User: The target is type II secretory pathway component ExeA from Heliorestis convoluta.

Target sequence: MIVLEKIASVQTYLEIFSESCPAEHRPTCCLKCQWQGILHKHGRFHRTLYTIEAVYQLWIYRFRCPQCKKTAGLLPCFMLPHQTAGLDIQEKAIEQESEGQSQEKIADTTIAGTSSYSVKTVRRWLTHWKKWEKQWGNDTRALLLQRYPFLDLPIGAKKPRTNLGWLLCLWQECLQKDKRLSGGLLQWIQSQKK

Starting minibinder: MSDFELTPEEEREMLREGEETMKKRLAELRKEAEEKGLTLEEVLKQYEEEGFPPYRLFVLRLFAAGESAEEVAKKLRERLKRDSQ

All structures and binding outcomes here are computed, not measured.

Does M14->V/L80->R make this binder stickier to the target?

Expert: No, it is predicted to be far less sticky, so the starting design remains the baseline. Binder M14 rests against target Y148 and P149, and binder L80 against target A142 and L145. The variant has no reliable pose. Shortening one hydrophobic side chain and charging the other may spoil that packing, but their effects cannot be separated.

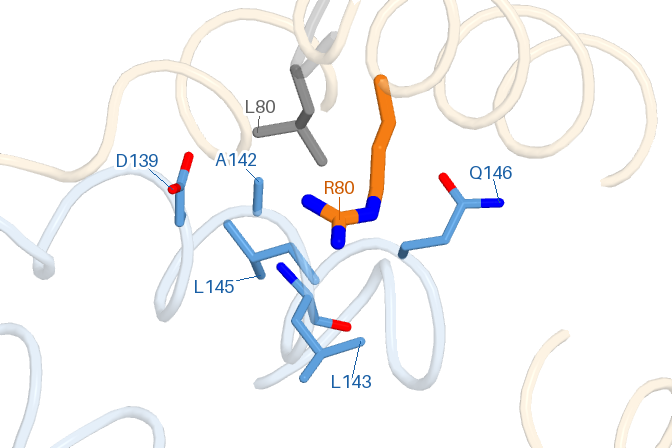
L80->R near target A142 and L145, with the old side chain gray, the new one orange and target residues blue. Throughout, dashed lines are the polar contacts of just the one model drawn; the discussion ignores those that don't recur across predictions.

User: How would you categorise A73->M/L76->P?

Expert: Strongly affinity-reducing, by prediction. In the binder's fourth helix, A73 meets target P149 and F150, and L76 meets the same proline. No dependable pose emerges after mutation. Methionine may crowd the site, while proline tends to disrupt helices.

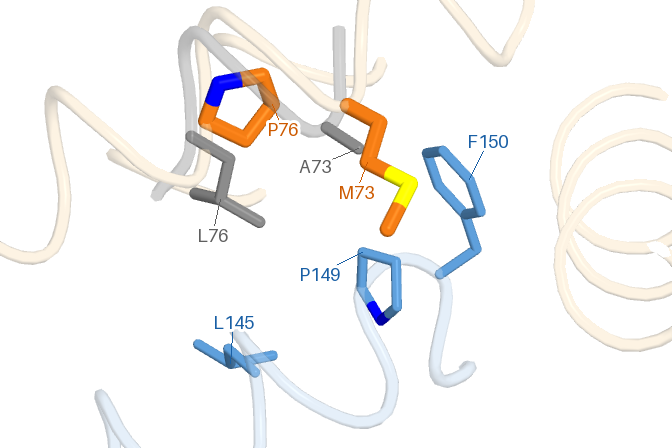
A73->M/L76->P beside target L145, P149 and F150.

User: Does L15->M/F52->G give stronger binding than the baseline?

Expert: No, modelled binding roughly matches it, and neither mutation is kept. Binder M15 retains leucine's contact with target F150 but not P149. Glycine gives up the loop phenylalanine's packing against target L153, I155 and W166. Binder R56 gains contact with target I155, which might partly compensate.

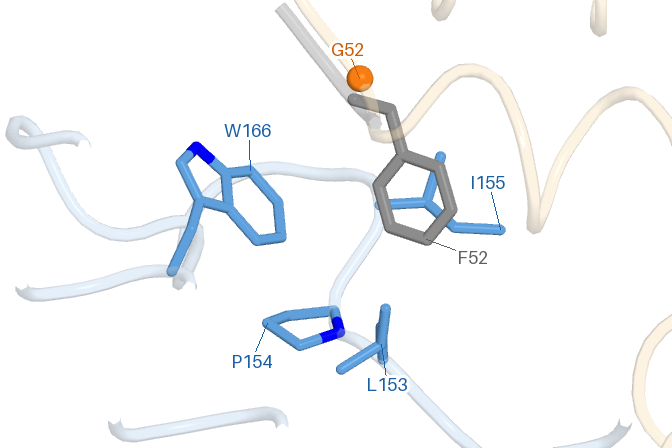
F52->G near target L153, I155 and W166.

User: Is F4->L a gain or a loss?

Expert: Seemingly a wash in the predictions, so F4 stays. This binder loop residue touches target L144, R147, Y148 and L181, and its backbone hydrogen-bonds to R147. Leucine keeps only the contact with target L181, suggesting that the ring's broader reach adds little.

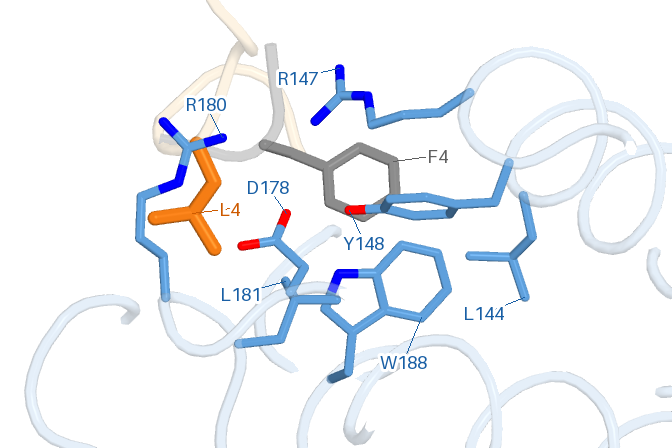
F4->L among target L144, R147, Y148 and L181.

User: Does A69->K make the binder stickier?

Expert: Yes, it is predicted to be stickier, and K69 joins the baseline. Both alanine and lysine lie against target F150 from the binder's fourth helix, and binder R77 gains contact with target P149. Lysine's long hydrocarbon stem may cover the aromatic ring better while leaving its charge in water.

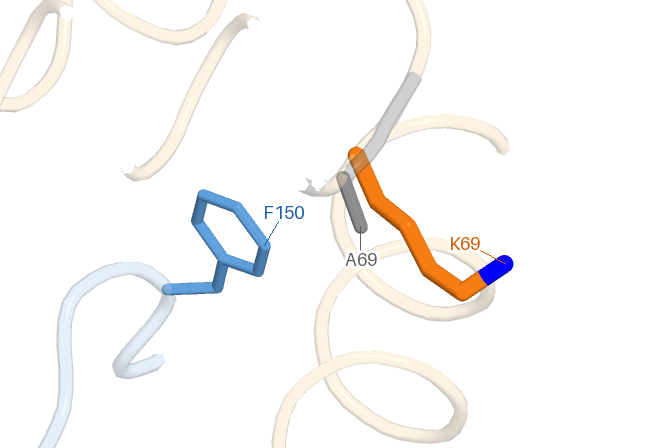
A69->K next to target F150.

User: Which category does R56->K fall into?

Expert: Sharply affinity-reducing, as computed. R56, in the binder's third helix, lies against target D152 and L153. Lysine still touches L153, forms a salt bridge with D152 and hydrogen-bonds to the target's L151 backbone, while binder Y55 loses contact with target L153. These mostly favorable-looking contacts do not explain the drop.

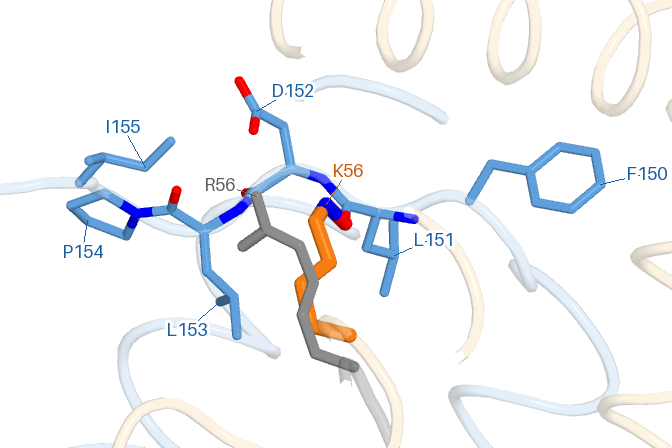
R56->K near target L151, D152 and L153.

User: Does E5->D/A73->F strengthen binding?

Expert: No, predicted binding weakens greatly. The binder docks differently, and neither new residue holds a stable contact. Gone are the backbone hydrogen bond from binder E5 to target R180 and the packing of binder A73 against target P149 and F150. Phenylalanine may be too large for alanine's space, though it is not tested alone.

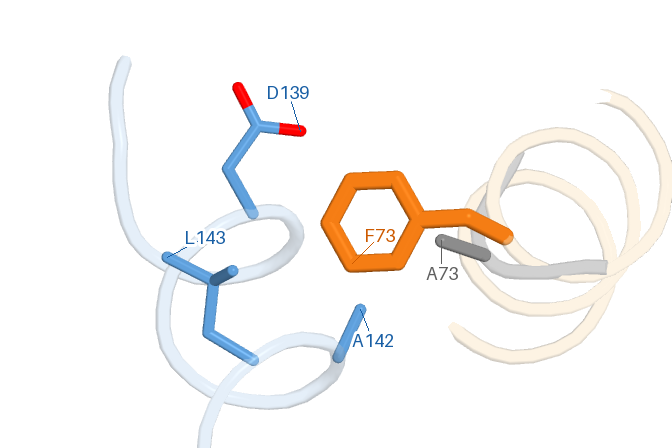
A73->F near target D139, A142 and L143, with the old binder overlaid on the new pose.

User: Is E5->M/R77->Q a gain or a loss?

Expert: A large predicted loss. Binder M5 preserves the backbone bond to target R180. In the fourth helix, Q77 still touches target Q146 and hydrogen-bonds to its backbone, adding a bond to that of L145, but lacks arginine's contact with P149. Binder A73 also loses target P149, and binder Y55 loses target L153. Thinner packing around the proline may contribute.

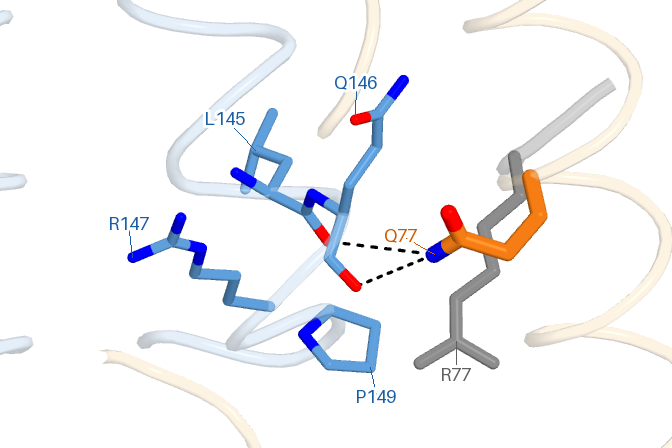
R77->Q beside target L145, Q146 and P149.

User: Is the binder stickier with A73->Q?

Expert: No, it is modelled as less sticky. Alanine sits against target P149 and F150, whereas glutamine only grazes them. Binder L15 and R77 both lose target P149, and binder Y55 loses target L153. A larger, polar side chain seems to loosen the fit around this nonpolar patch.

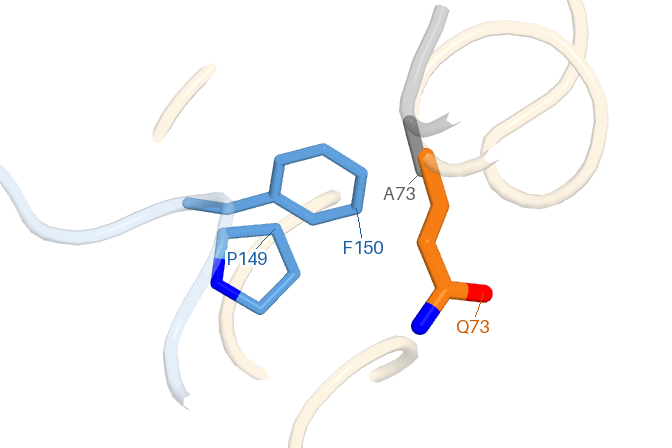
A73->Q beside target P149 and F150.

User: Categorise V72->S.

Expert: Strongly affinity-reducing in the predictions. V72, in the binder's fourth helix, presses against target F150. With serine the pose changes, and the residue merely brushes target Q146. A small hydroxyl side chain is probably a poor substitute for valine's hydrophobic surface beside the ring.

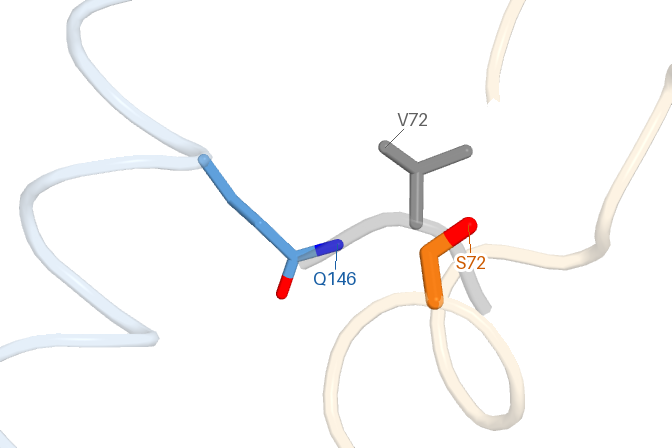
V72->S near target Q146, with the old binder overlaid on the new pose.

User: Does E5->R/L76->M bind more strongly than the baseline?

Expert: No, it is expected to bind far more weakly. Binder R5 keeps the backbone bond to target R180, and binder M76 keeps leucine's contact with target P149 while also reaching L145. The contacts leave this result unexplained.

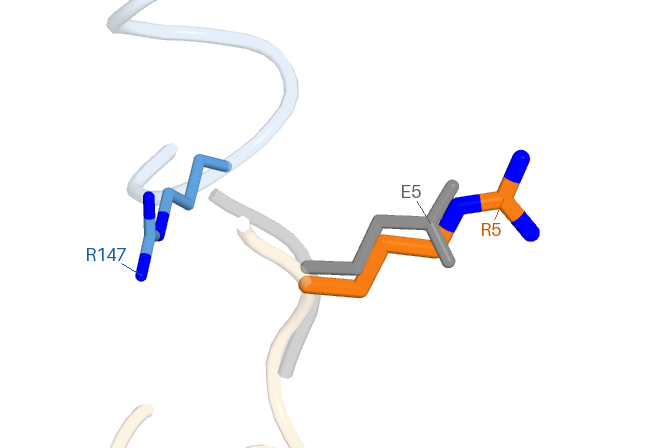
E5->R near target R147.

User: Would you call L15->T/R25->T a gain or a loss?

Expert: A large computed loss. From the binder's first helix, L15 covers target P149 and F150, and R25 forms a salt bridge with target D152. The variant cannot be placed reliably. Threonine is short, polar and uncharged, so it plausibly fills neither role, though either mutation could be responsible.

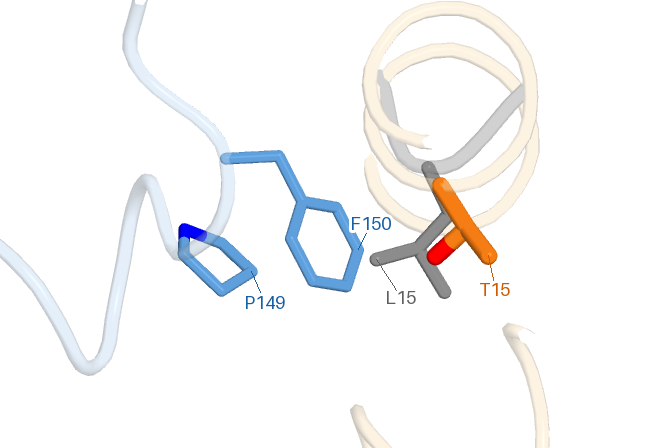
L15->T beside target P149 and F150.

User: Does E10->M/R77->Y make it stickier?

Expert: No, less sticky by prediction. In the binder's first helix, methionine replaces E10's salt bridge to target R180 with simple packing. Binder Y77 touches target Q146 but loses arginine's hydrogen bonds there and its contact with P149. Binder L15 and P53 lose target P149 and L153, respectively. A new backbone bond from binder D3 to target R180 apparently cannot compensate.

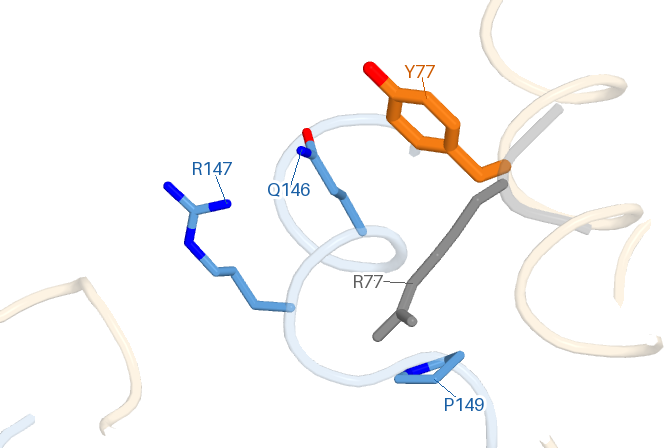
R77->Y near target Q146, R147 and P149.

User: How does E5->D/R56->N classify?

Expert: As affinity-enhancing in the predictions, so both mutations enter the baseline. Binder D5 trades the backbone bond to target R180 for a salt bridge with target R147. Binder N56 leaves target D152, keeps L153 and hydrogen-bonds to the L151 backbone. Binder Y55 and A73 lose target L153 and P149, respectively.

The shorter side chains may fit better, but neither earns the credit alone. K56 makes the same hydrogen bond and fares badly, as does D5 when paired with F73.

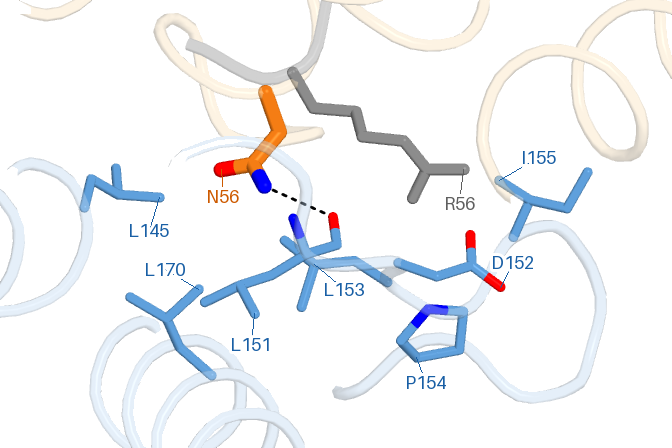
R56->N among target L151, D152 and L153.

User: Does F4->Q/L80->D bring stronger binding?

Expert: No, modelled binding weakens. Binder F4 now lies against target R147 and bonds through its backbone to R180, while glutamine only skims R147. Binder L80 meets target A142, L145 and Q146, while aspartate hardly reaches A142 and Q146. Binder A73 loses target F150 and binder R77 loses target Q146, although binder S2 and Y47 gain contacts. Charge may suit leucine's largely nonpolar site poorly, but the paired mutation leaves that uncertain.

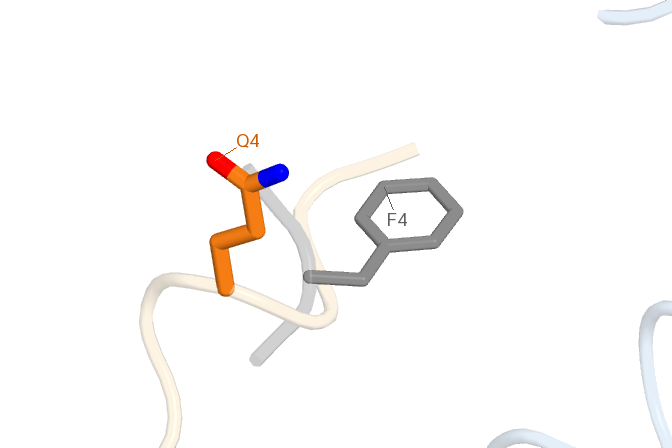
F4->Q with the old binder overlaid on the new pose and no target residue close enough to draw.

User: Is L6->F a gain or a loss?

Expert: Seemingly neither, as computed, so L6 stays. From the binder's opening loop, leucine scarcely touches target R147, D178 and R180. Phenylalanine settles against these and target Y148, and binder D5 adds a backbone bond to target R147. The extra contact brings no evident benefit.

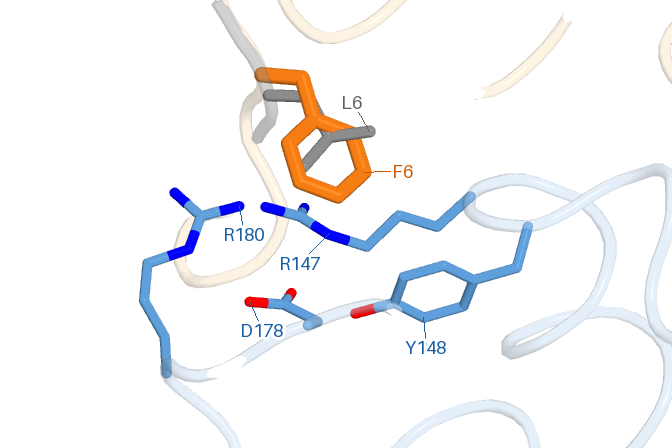
L6->F among target R147, Y148, D178 and R180.

User: Does P53->D make the binder stickier?

Expert: No, it is predicted to be about equally sticky and is not kept. In this binder loop, aspartate touches target L153 and W166 just as proline does. Binder F52 gains target P154, and binder Y55 gains target R141. Proline's rigid ring appears dispensable here.

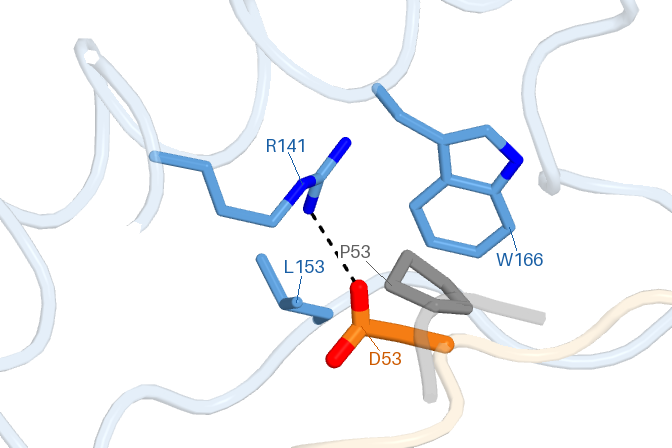
P53->D near target R141, L153 and W166.

User: Categorise F52->E.

Expert: Affinity-reducing, by prediction. Glutamate retains phenylalanine's contact with target I155 but loses L153 and W166, and binder N56 loses its bond to the target's L151 backbone. Since glycine is tolerated here alongside L15->M, the cost may come more from placing charge against a hydrophobic surface than from removing the ring.

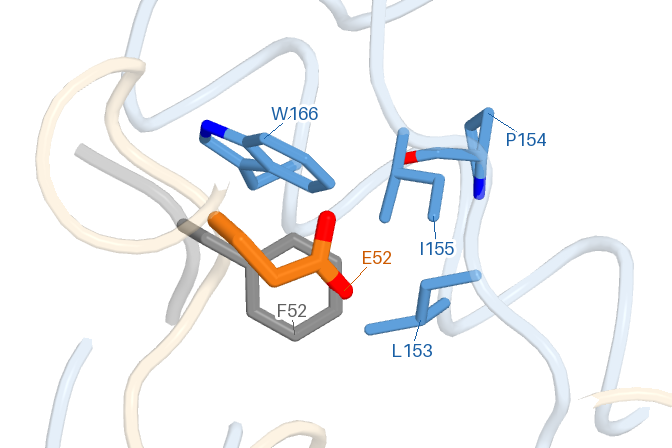
F52->E beside target L153, I155 and W166.

User: Which design comes out best, and what does this target want from a binder?

Expert: The best carries E5->D/R56->N/A69->K and is predicted to bind far better than the start, with a confidently modelled interface.

Final sequence: MSDFDLTPEEEREMLREGEETMKKRLAELRKEAEEKGLTLEEVLKQYEEEGFPPYNLFVLRLFAAGESKEEVAKKLRERLKRDSQ

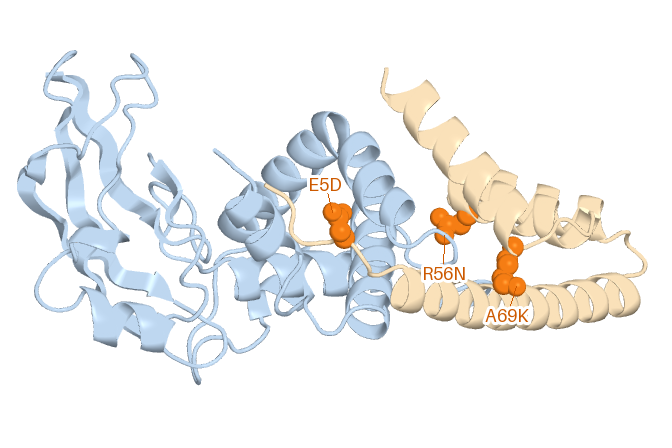
The final complex, with the target pale blue, the binder pale orange and the side chains of E5->D/R56->N/A69->K as orange spheres.

The predictions favor a snug, nonpolar cradle around target P149 and F150, formed by binder M14, L15, M22, V59, F63, V72, A73 and L76, together with K69. Single mutations give the clearest support for lysine over alanine at 69, hydrophobic valine at 72 and small alanine at 73.

Around that core, the favored design has binder R77 hydrogen-bonding to target Q146, hydrophobic binder L80 against target A142 and L145, and binder R25 paired with target D152. Binder D5 and N56 are favored together, offering an acid to target R147 and a short amide to the target's L151 backbone.

The predictions argue against lysine at binder position 56, glutamate at 52, serine at 72 and larger side chains at 73. Replacing L76, R77 or L80 also fares poorly, though always alongside another mutation. Binder loop positions 4, 6 and 53 each tolerate a substitution without benefit, so added contact alone is no reason to expect tighter binding.